User: A histidine surrounded by lysines and arginines marks this site on endosialidase, and a 64-residue minibinder lays its only tryptophan against it.

Target: MAIVKEGIILENDNTLSFGDYIRADKLKVEDFKVNDDTYKVRTHKEVTRLSKDGTLVLETVPGATVHNFKVGDKIITFSMEGNGGTQVTLELEPGFHYSVYVDDVNLGKIKANLSGKINFSVELSERPQDIKIEKHL

Starting binder: MLTEEEKQNVLKRARRKNSYLKSLKDIELLSYHKDDLGVSAFVRSKVDGEEFAVVYDPDWDPDD

Structure prediction before any mutation:
Amino acid sequence: MAIVKEGIILENDNTLSFGDYIRADKLKVEDFKVNDDTYKVRTHKEVTRLSKDGTLVLETVPGATVHNFKVGDKIITFSMEGNGGTQVTLELEPGFHYSVYVDDVNLGKIKANLSGKINFSVELSERPQDIKIEKHL
Amino acid sequence: MLTEEEKQNVLKRARRKNSYLKSLKDIELLSYHKDDLGVSAFVRSKVDGEEFAVVYDPDWDPDD
């Protein structure tokens, strides 16, 4: 299904799916444990926010659903759905450049800021789009 | 229209989101949308010109 009503789930492939952009009321998950990590989710129509061990991992404005969020050494992949123009903030490594791909189309290279974050915009719909973020050394 | 308190809380949330910003005076409020859920805002860093979205929710922990 297109949304994650629980706020966050662990998929069978050990990736995370989170967010319910359709809801008009706030959903909070405080203590979702995966191995030694603790995740928090805040989600509704205006925001989806994932934190890991007290640090922001990903935020969308307005809200979105993120599917199969997977963090590798140099590549992060997930798909997203939502309702129109959406800014995505992602925690990465300060000073490195990253290529952003949406449905295999390279949108360009972004330098992570001094806090290690990148911000980019995507036009979302109910049809999920595949996102790949690739670190450049 | 935002109250002064709401504006300050948006700026504090922006600094929390991008911790390289040391002073609220380094953050410019560009636009906002306020509803019963909170304030969604778009801000600009005066340090490097970066523009980013911020959501302030009065019911959420400010350290979140």

How do they meet?

Reply: All structures and binding effects here are computed predictions, not experimental findings. Binder Trp60 rests among target Lys28, Arg42, His44, Val47 and Arg49, while nearby binder aspartates pair with target Lys26 and Arg42. The binder's third strand covers target Val47 and Val61, and its helical Lys17 forms a salt bridge with target Glu59.

User: What happens with binder Tyr20 to Ile, Glu50 to Ser and Trp60 to Ser?

Reply: This mutant is predicted to bind far worse than the start, which remains the working design. No reliable pose emerges. Serine probably cannot replace the tryptophan's broad packing, but the other mutations also alter residues that touched target Asn113, so the cause is unresolved.

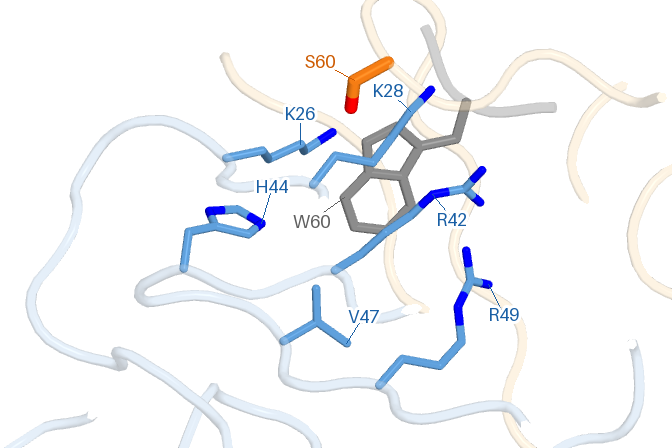
Trp60 to Ser is shown near target Arg42, His44 and Arg49, with the old side chain gray, the new one orange and target residues blue. Here and below, any dashes link polar atoms that lie close in one sampled model; the text goes by what most predictions agree on, which may be fewer bonds.

User: And Lys17 to Asn, Trp60 to Tyr and Asp64 to Tyr?

Reply: The predicted effect is strongly negative. The binder's placement is uncertain, but removing the charges that paired with target Glu59 and Arg42 may hurt, as may the smaller ring at 60.

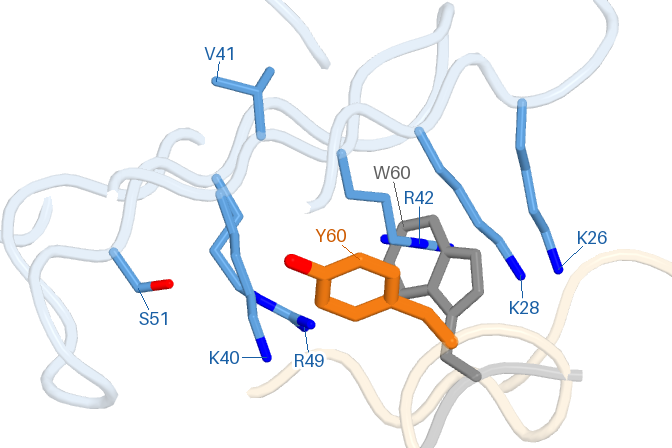
Trp60 to Tyr appears beside target Lys28, Arg42 and Arg49.

User: What about Val55 to Phe alone?

Reply: It is expected to enhance affinity, and this mutant becomes the working design. This third-strand position keeps its backbone hydrogen bond to target Arg49 and its contact with Val47, while trading Val61 for His44 and Glu46. The larger ring plausibly covers that surface better. Binder Phe52 also settles against target Asn119.

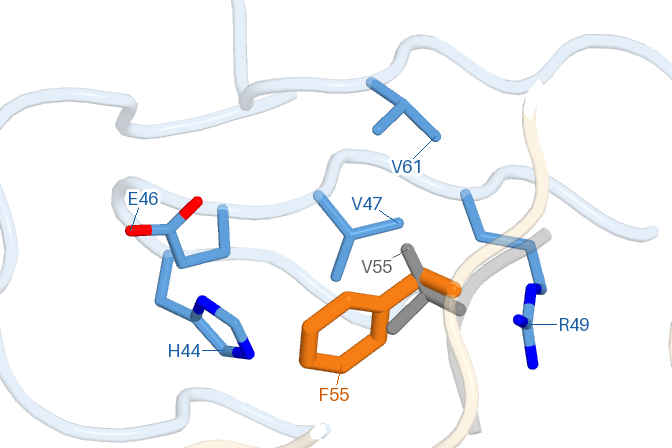
Val55 to Phe is drawn among target His44, Glu46, Val47, Arg49 and Val61.

User: How does Ser40 to Tyr fare?

Reply: Predicted affinity is much lower. The second-strand serine only grazes target Glu46 and Val61, whereas tyrosine presses against Val61. Crowding is possible, but the contacts do not explain the loss.

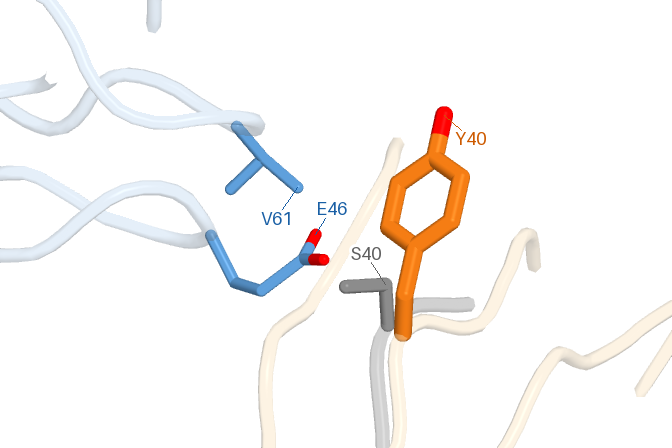
Ser40 to Tyr is shown with target Glu46 and Val61.

User: Tyr20 to Arg, Phe52 to Tyr and Asp64 to Asn?

Reply: Together they are predicted to be very damaging. The old residues met the target's Asn113 to Ser115 stretch, Asn119 and Arg42, respectively. Asparagine cannot keep a salt bridge, but without a trustworthy pose the new contacts are unknown.

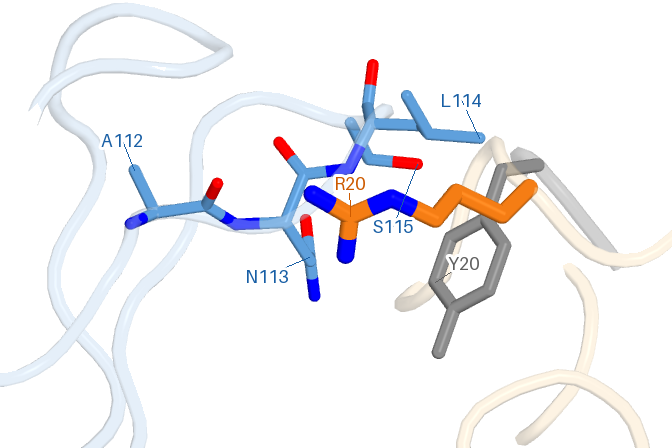
Tyr20 to Arg is laid onto the earlier design's pose beside target Asn113, Leu114 and Ser115.

User: Consider Asp35 to Tyr, Ala53 to Asn and Trp60 to Asp.

Reply: These are expected to reduce affinity sharply. Binder Asp60 makes salt bridges with target Arg42 and Arg49 but loses most of the tryptophan's packing, suggesting that charge cannot substitute for a broad ring. However, binder Tyr35 also gives up a salt bridge to target Lys45, and binder Asn53 brings a polar group against target Val61.

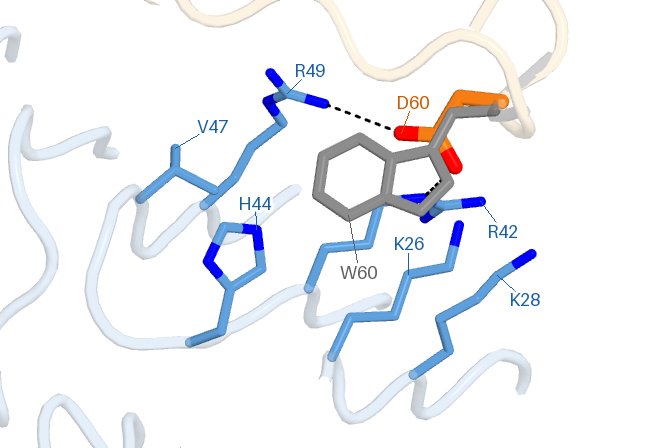
Trp60 to Asp appears among target Arg42, His44, Val47 and Arg49.

User: What of Leu37 to Phe, Phe42 to Met and Glu51 to His?

Reply: They are predicted to be tolerated, with no clear gain, and are not kept. In its binder loop, Phe37 additionally reaches target Asp25 and Glu46. Binder Met42 leans on target Gln87, while binder His51 stays peripheral. A lost salt bridge to target Lys45 may offset the extra packing.

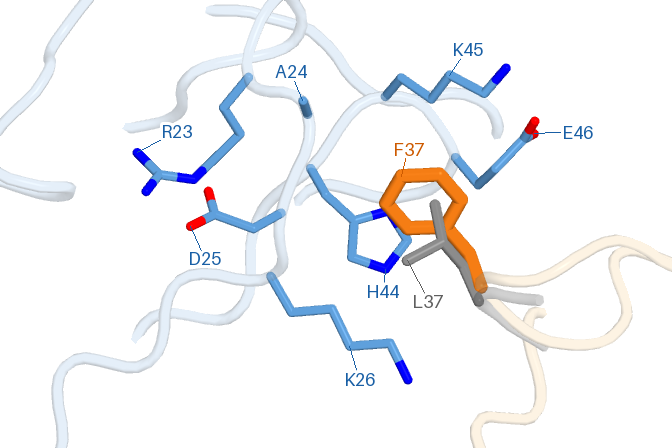
Leu37 to Phe is drawn with target Asp25, Lys26, His44 and Glu46.

User: And Arg13 to Asp with Lys17 to Gln?

Reply: This pair is predicted to bind worse. Position 13 sheds its positive charge near target Arg49, but 17 loses its contacts with target Leu56, Glu59 and Thr89, making only a backbone hydrogen bond to Lys117. That loss probably outweighs any relief from repulsion.

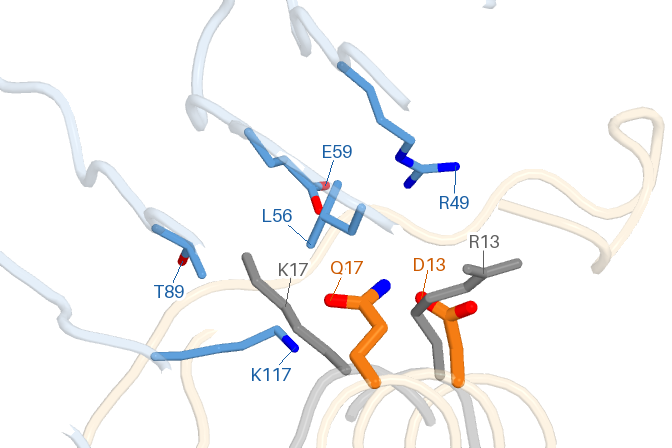
Lys17 to Gln and Arg13 to Asp appear near target Arg49, Leu56, Glu59 and Lys117.

User: His33 to Arg, Asp35 to Ser and Leu37 to Asn?

Reply: Predicted affinity is about the same, so the working design stands. All three new residues make polar contacts with target Glu46, perhaps compensating for the salt bridge and packing lost at target Lys45.

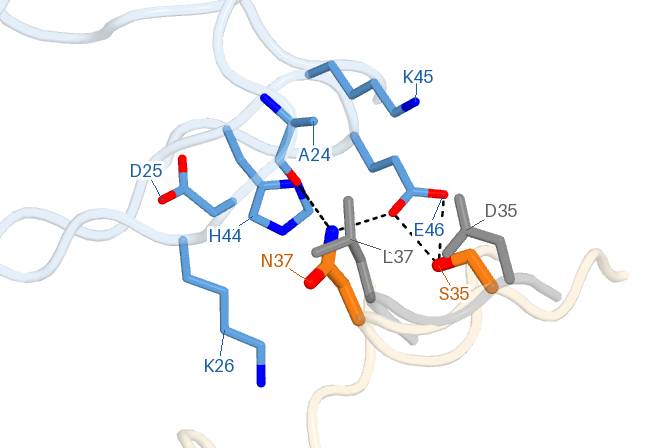
Leu37 to Asn and Asp35 to Ser are shown with target Ala24, His44, Lys45 and Glu46.

User: What does Asp35 to Ser do by itself?

Reply: The predicted effect is neutral, and it is not adopted here. This first-strand position exchanges a salt bridge with target Lys45 for a hydrogen bond to Glu46, whose like charge previously lay close. Those changes may roughly cancel.

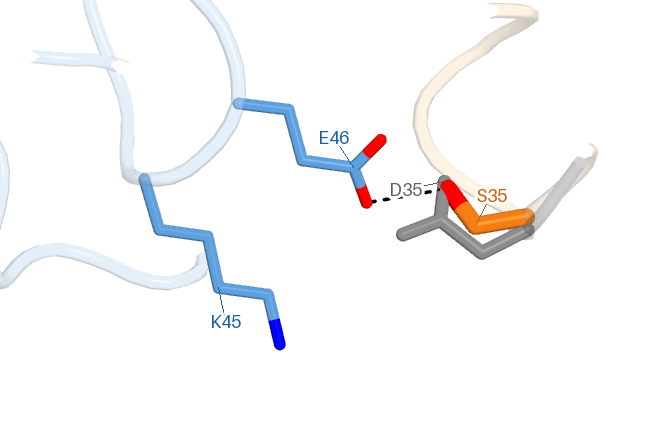
Asp35 to Ser sits beside target Lys45 and Glu46.

User: How about Asn18 to Ile, Ser19 to Asn and Asp57 to Glu?

Reply: The mutant is predicted to bind much worse. The original loop residues bonded to target Asn113, Ser115 and Lys26, respectively. The mutant cannot be placed with confidence, so no single mutation can be blamed.

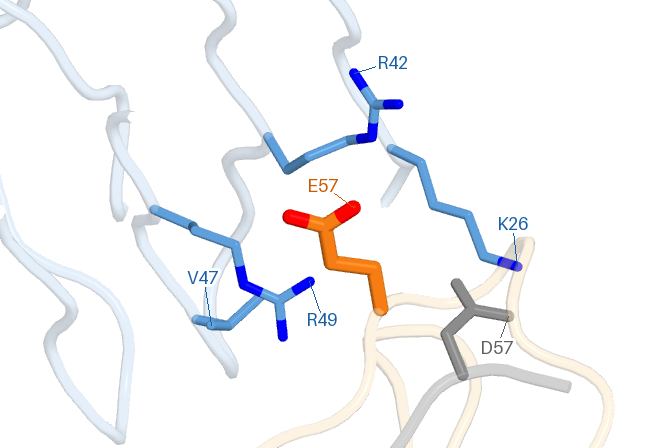
Asp57 to Glu is overlaid on the earlier design's pose near target Lys26, Arg42 and Arg49.

User: His33 to Glu, Phe42 to Leu and Val54 to Thr?

Reply: Predicted affinity is lower. Positions 33 and 42 lose faint contacts with target Glu46 and Gln87, while 54 still brushes Val61. Such small changes offer little explanation.

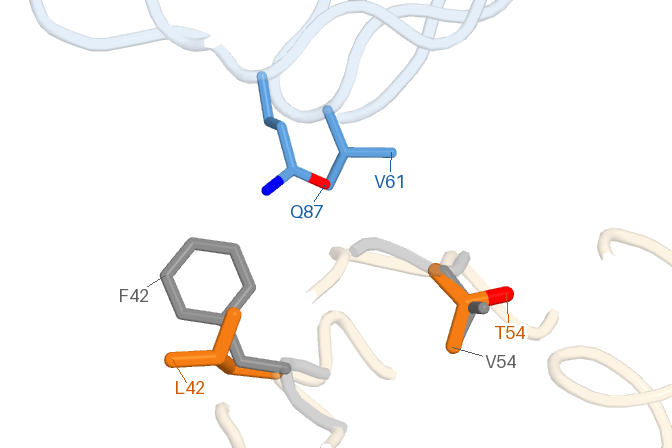
Val54 to Thr and Phe42 to Leu are drawn with target Val61 and Gln87.

User: What about Tyr20 to Glu, Asp35 to Ile and Glu50 to Ile?

Reply: The combination is predicted to be advantageous, and all three enter the working design. Binder Ile35 lies against target Glu46 without charge repulsion, while positions 20 and 50 lose their hydrogen bonds. Binder Arg16 and Lys17 gain hydrogen bonds to target Gly54 and Asn113, respectively. The helix may sit better, though no mutation earns individual credit.

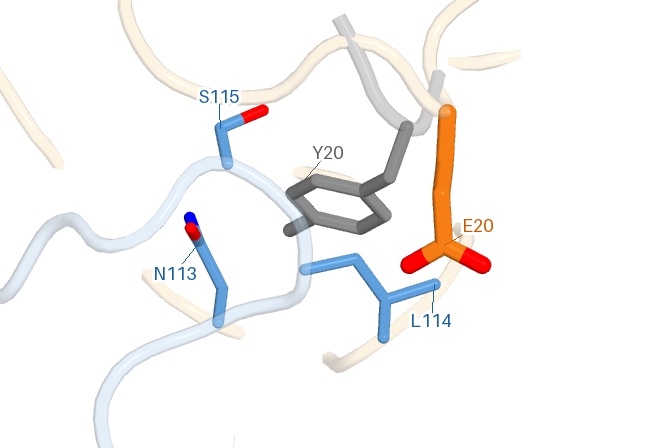
Tyr20 to Glu appears beside target Asn113, Leu114 and Ser115.

User: And binder Ile35 to Ser with Asp59 to Glu?

Reply: Predicted affinity is higher, and both are carried forward. Binder Ser35 hydrogen-bonds to target Glu46, while binder Glu59 keeps the salt bridge to target Lys26. The longer acid may reach more comfortably, but the two contributions cannot be separated.

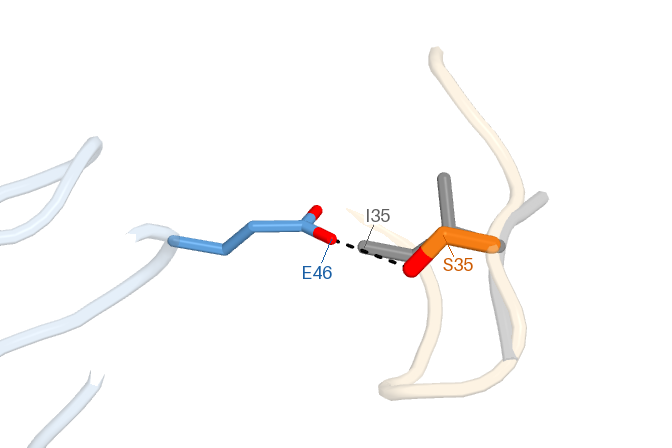
Ile35 to Ser is shown with target Glu46.

User: What does Lys17 to Asp do?

Reply: It is expected to reduce affinity. Aspartate still touches target Leu56 but loses the salt bridge to target Glu59 and the hydrogen bonds to Thr89 and Asn113. Binder Arg13 picks up that salt bridge, apparently without making up for the long, positive lysine.

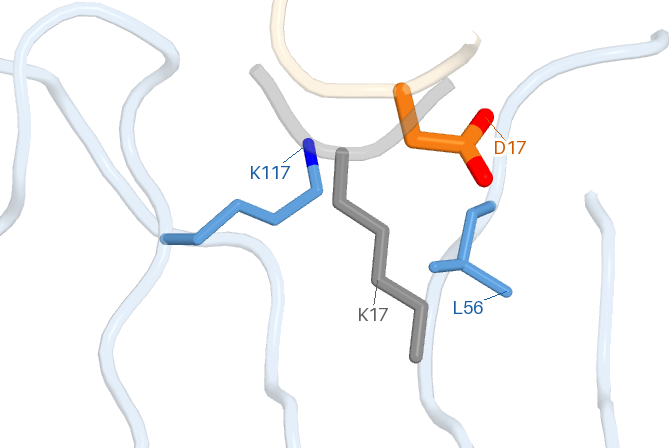
Lys17 to Asp appears near target Leu56 and Lys117, with the old binder laid onto the new pose.

User: Arg13 to Tyr, Asn18 to Arg and His33 to Lys?

Reply: These are predicted to be severely damaging. Binder Tyr13 bonds to target Arg49, binder Arg18 reaches target Lys117 and Asn119, and position 33 makes no lasting contact. Meanwhile binder Lys17 loses target Leu56 and Glu59, which may cost more than the new contacts supply.

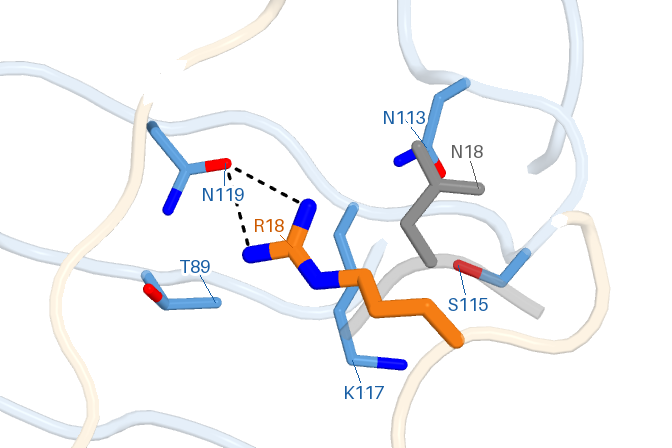
Asn18 to Arg is drawn among target Asn113, Lys117 and Asn119.

User: And binder Glu20 to Ile with Glu59 to Trp?

Reply: The predicted effect is large and negative. Position 20 still contacts target Leu114, but tryptophan forfeits the salt bridge to target Lys26 and scarcely reaches it. Lost backbone hydrogen bonds to target Asn113 and Ser115 may also contribute.

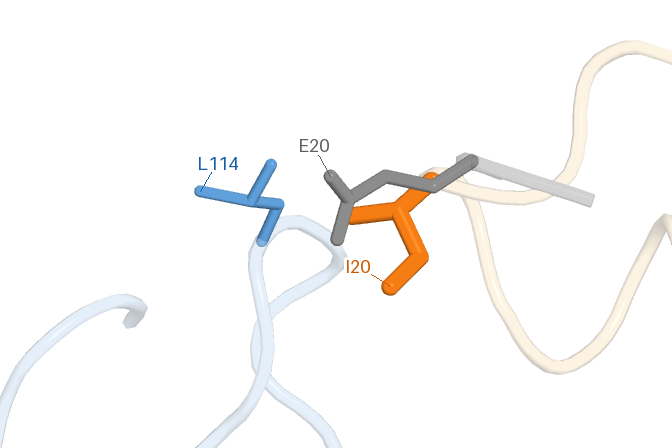
Glu20 to Ile is shown beside target Leu114.

User: Which design ranks highest overall?

Reply: The one carrying Tyr20 to Glu, Asp35 to Ser, Glu50 to Ile, Val55 to Phe and Asp59 to Glu. It is predicted to bind far better than the start, with a confidently modelled interface.

Final binder: MLTEEEKQNVLKRARRKNSELKSLKDIELLSYHKSDLGVSAFVRSKVDGIEFAVFYDPEWDPDD

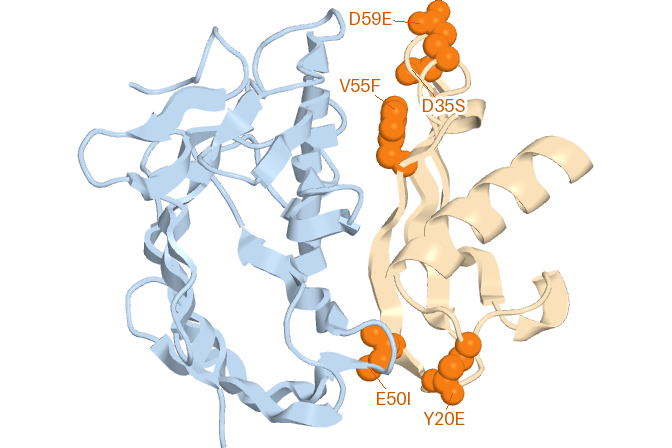
The final complex shows the target in pale blue and the binder in pale orange, with side chains that differ from the start as orange spheres.

User: What does this target want from a binder?

Reply: The predictions favor phenylalanine at binder position 55, against target His44, Glu46 and Val47, and lysine at 17, reaching target Leu56, Glu59 and Thr89. Single mutations support both. Combined mutations suggest keeping tryptophan at 60 and acids at 57, 59 and 64, facing the target's basic patch of Lys26, Arg42 and Arg49. Serine at 35 fits beside target Glu46, though alone it is predicted to match aspartate, and 37 appears to accept varied side chains. The predictions argue against tyrosine at 40, shrinking the ring at 60, removing those loop acids, or pulling binder Lys17 away from its partners.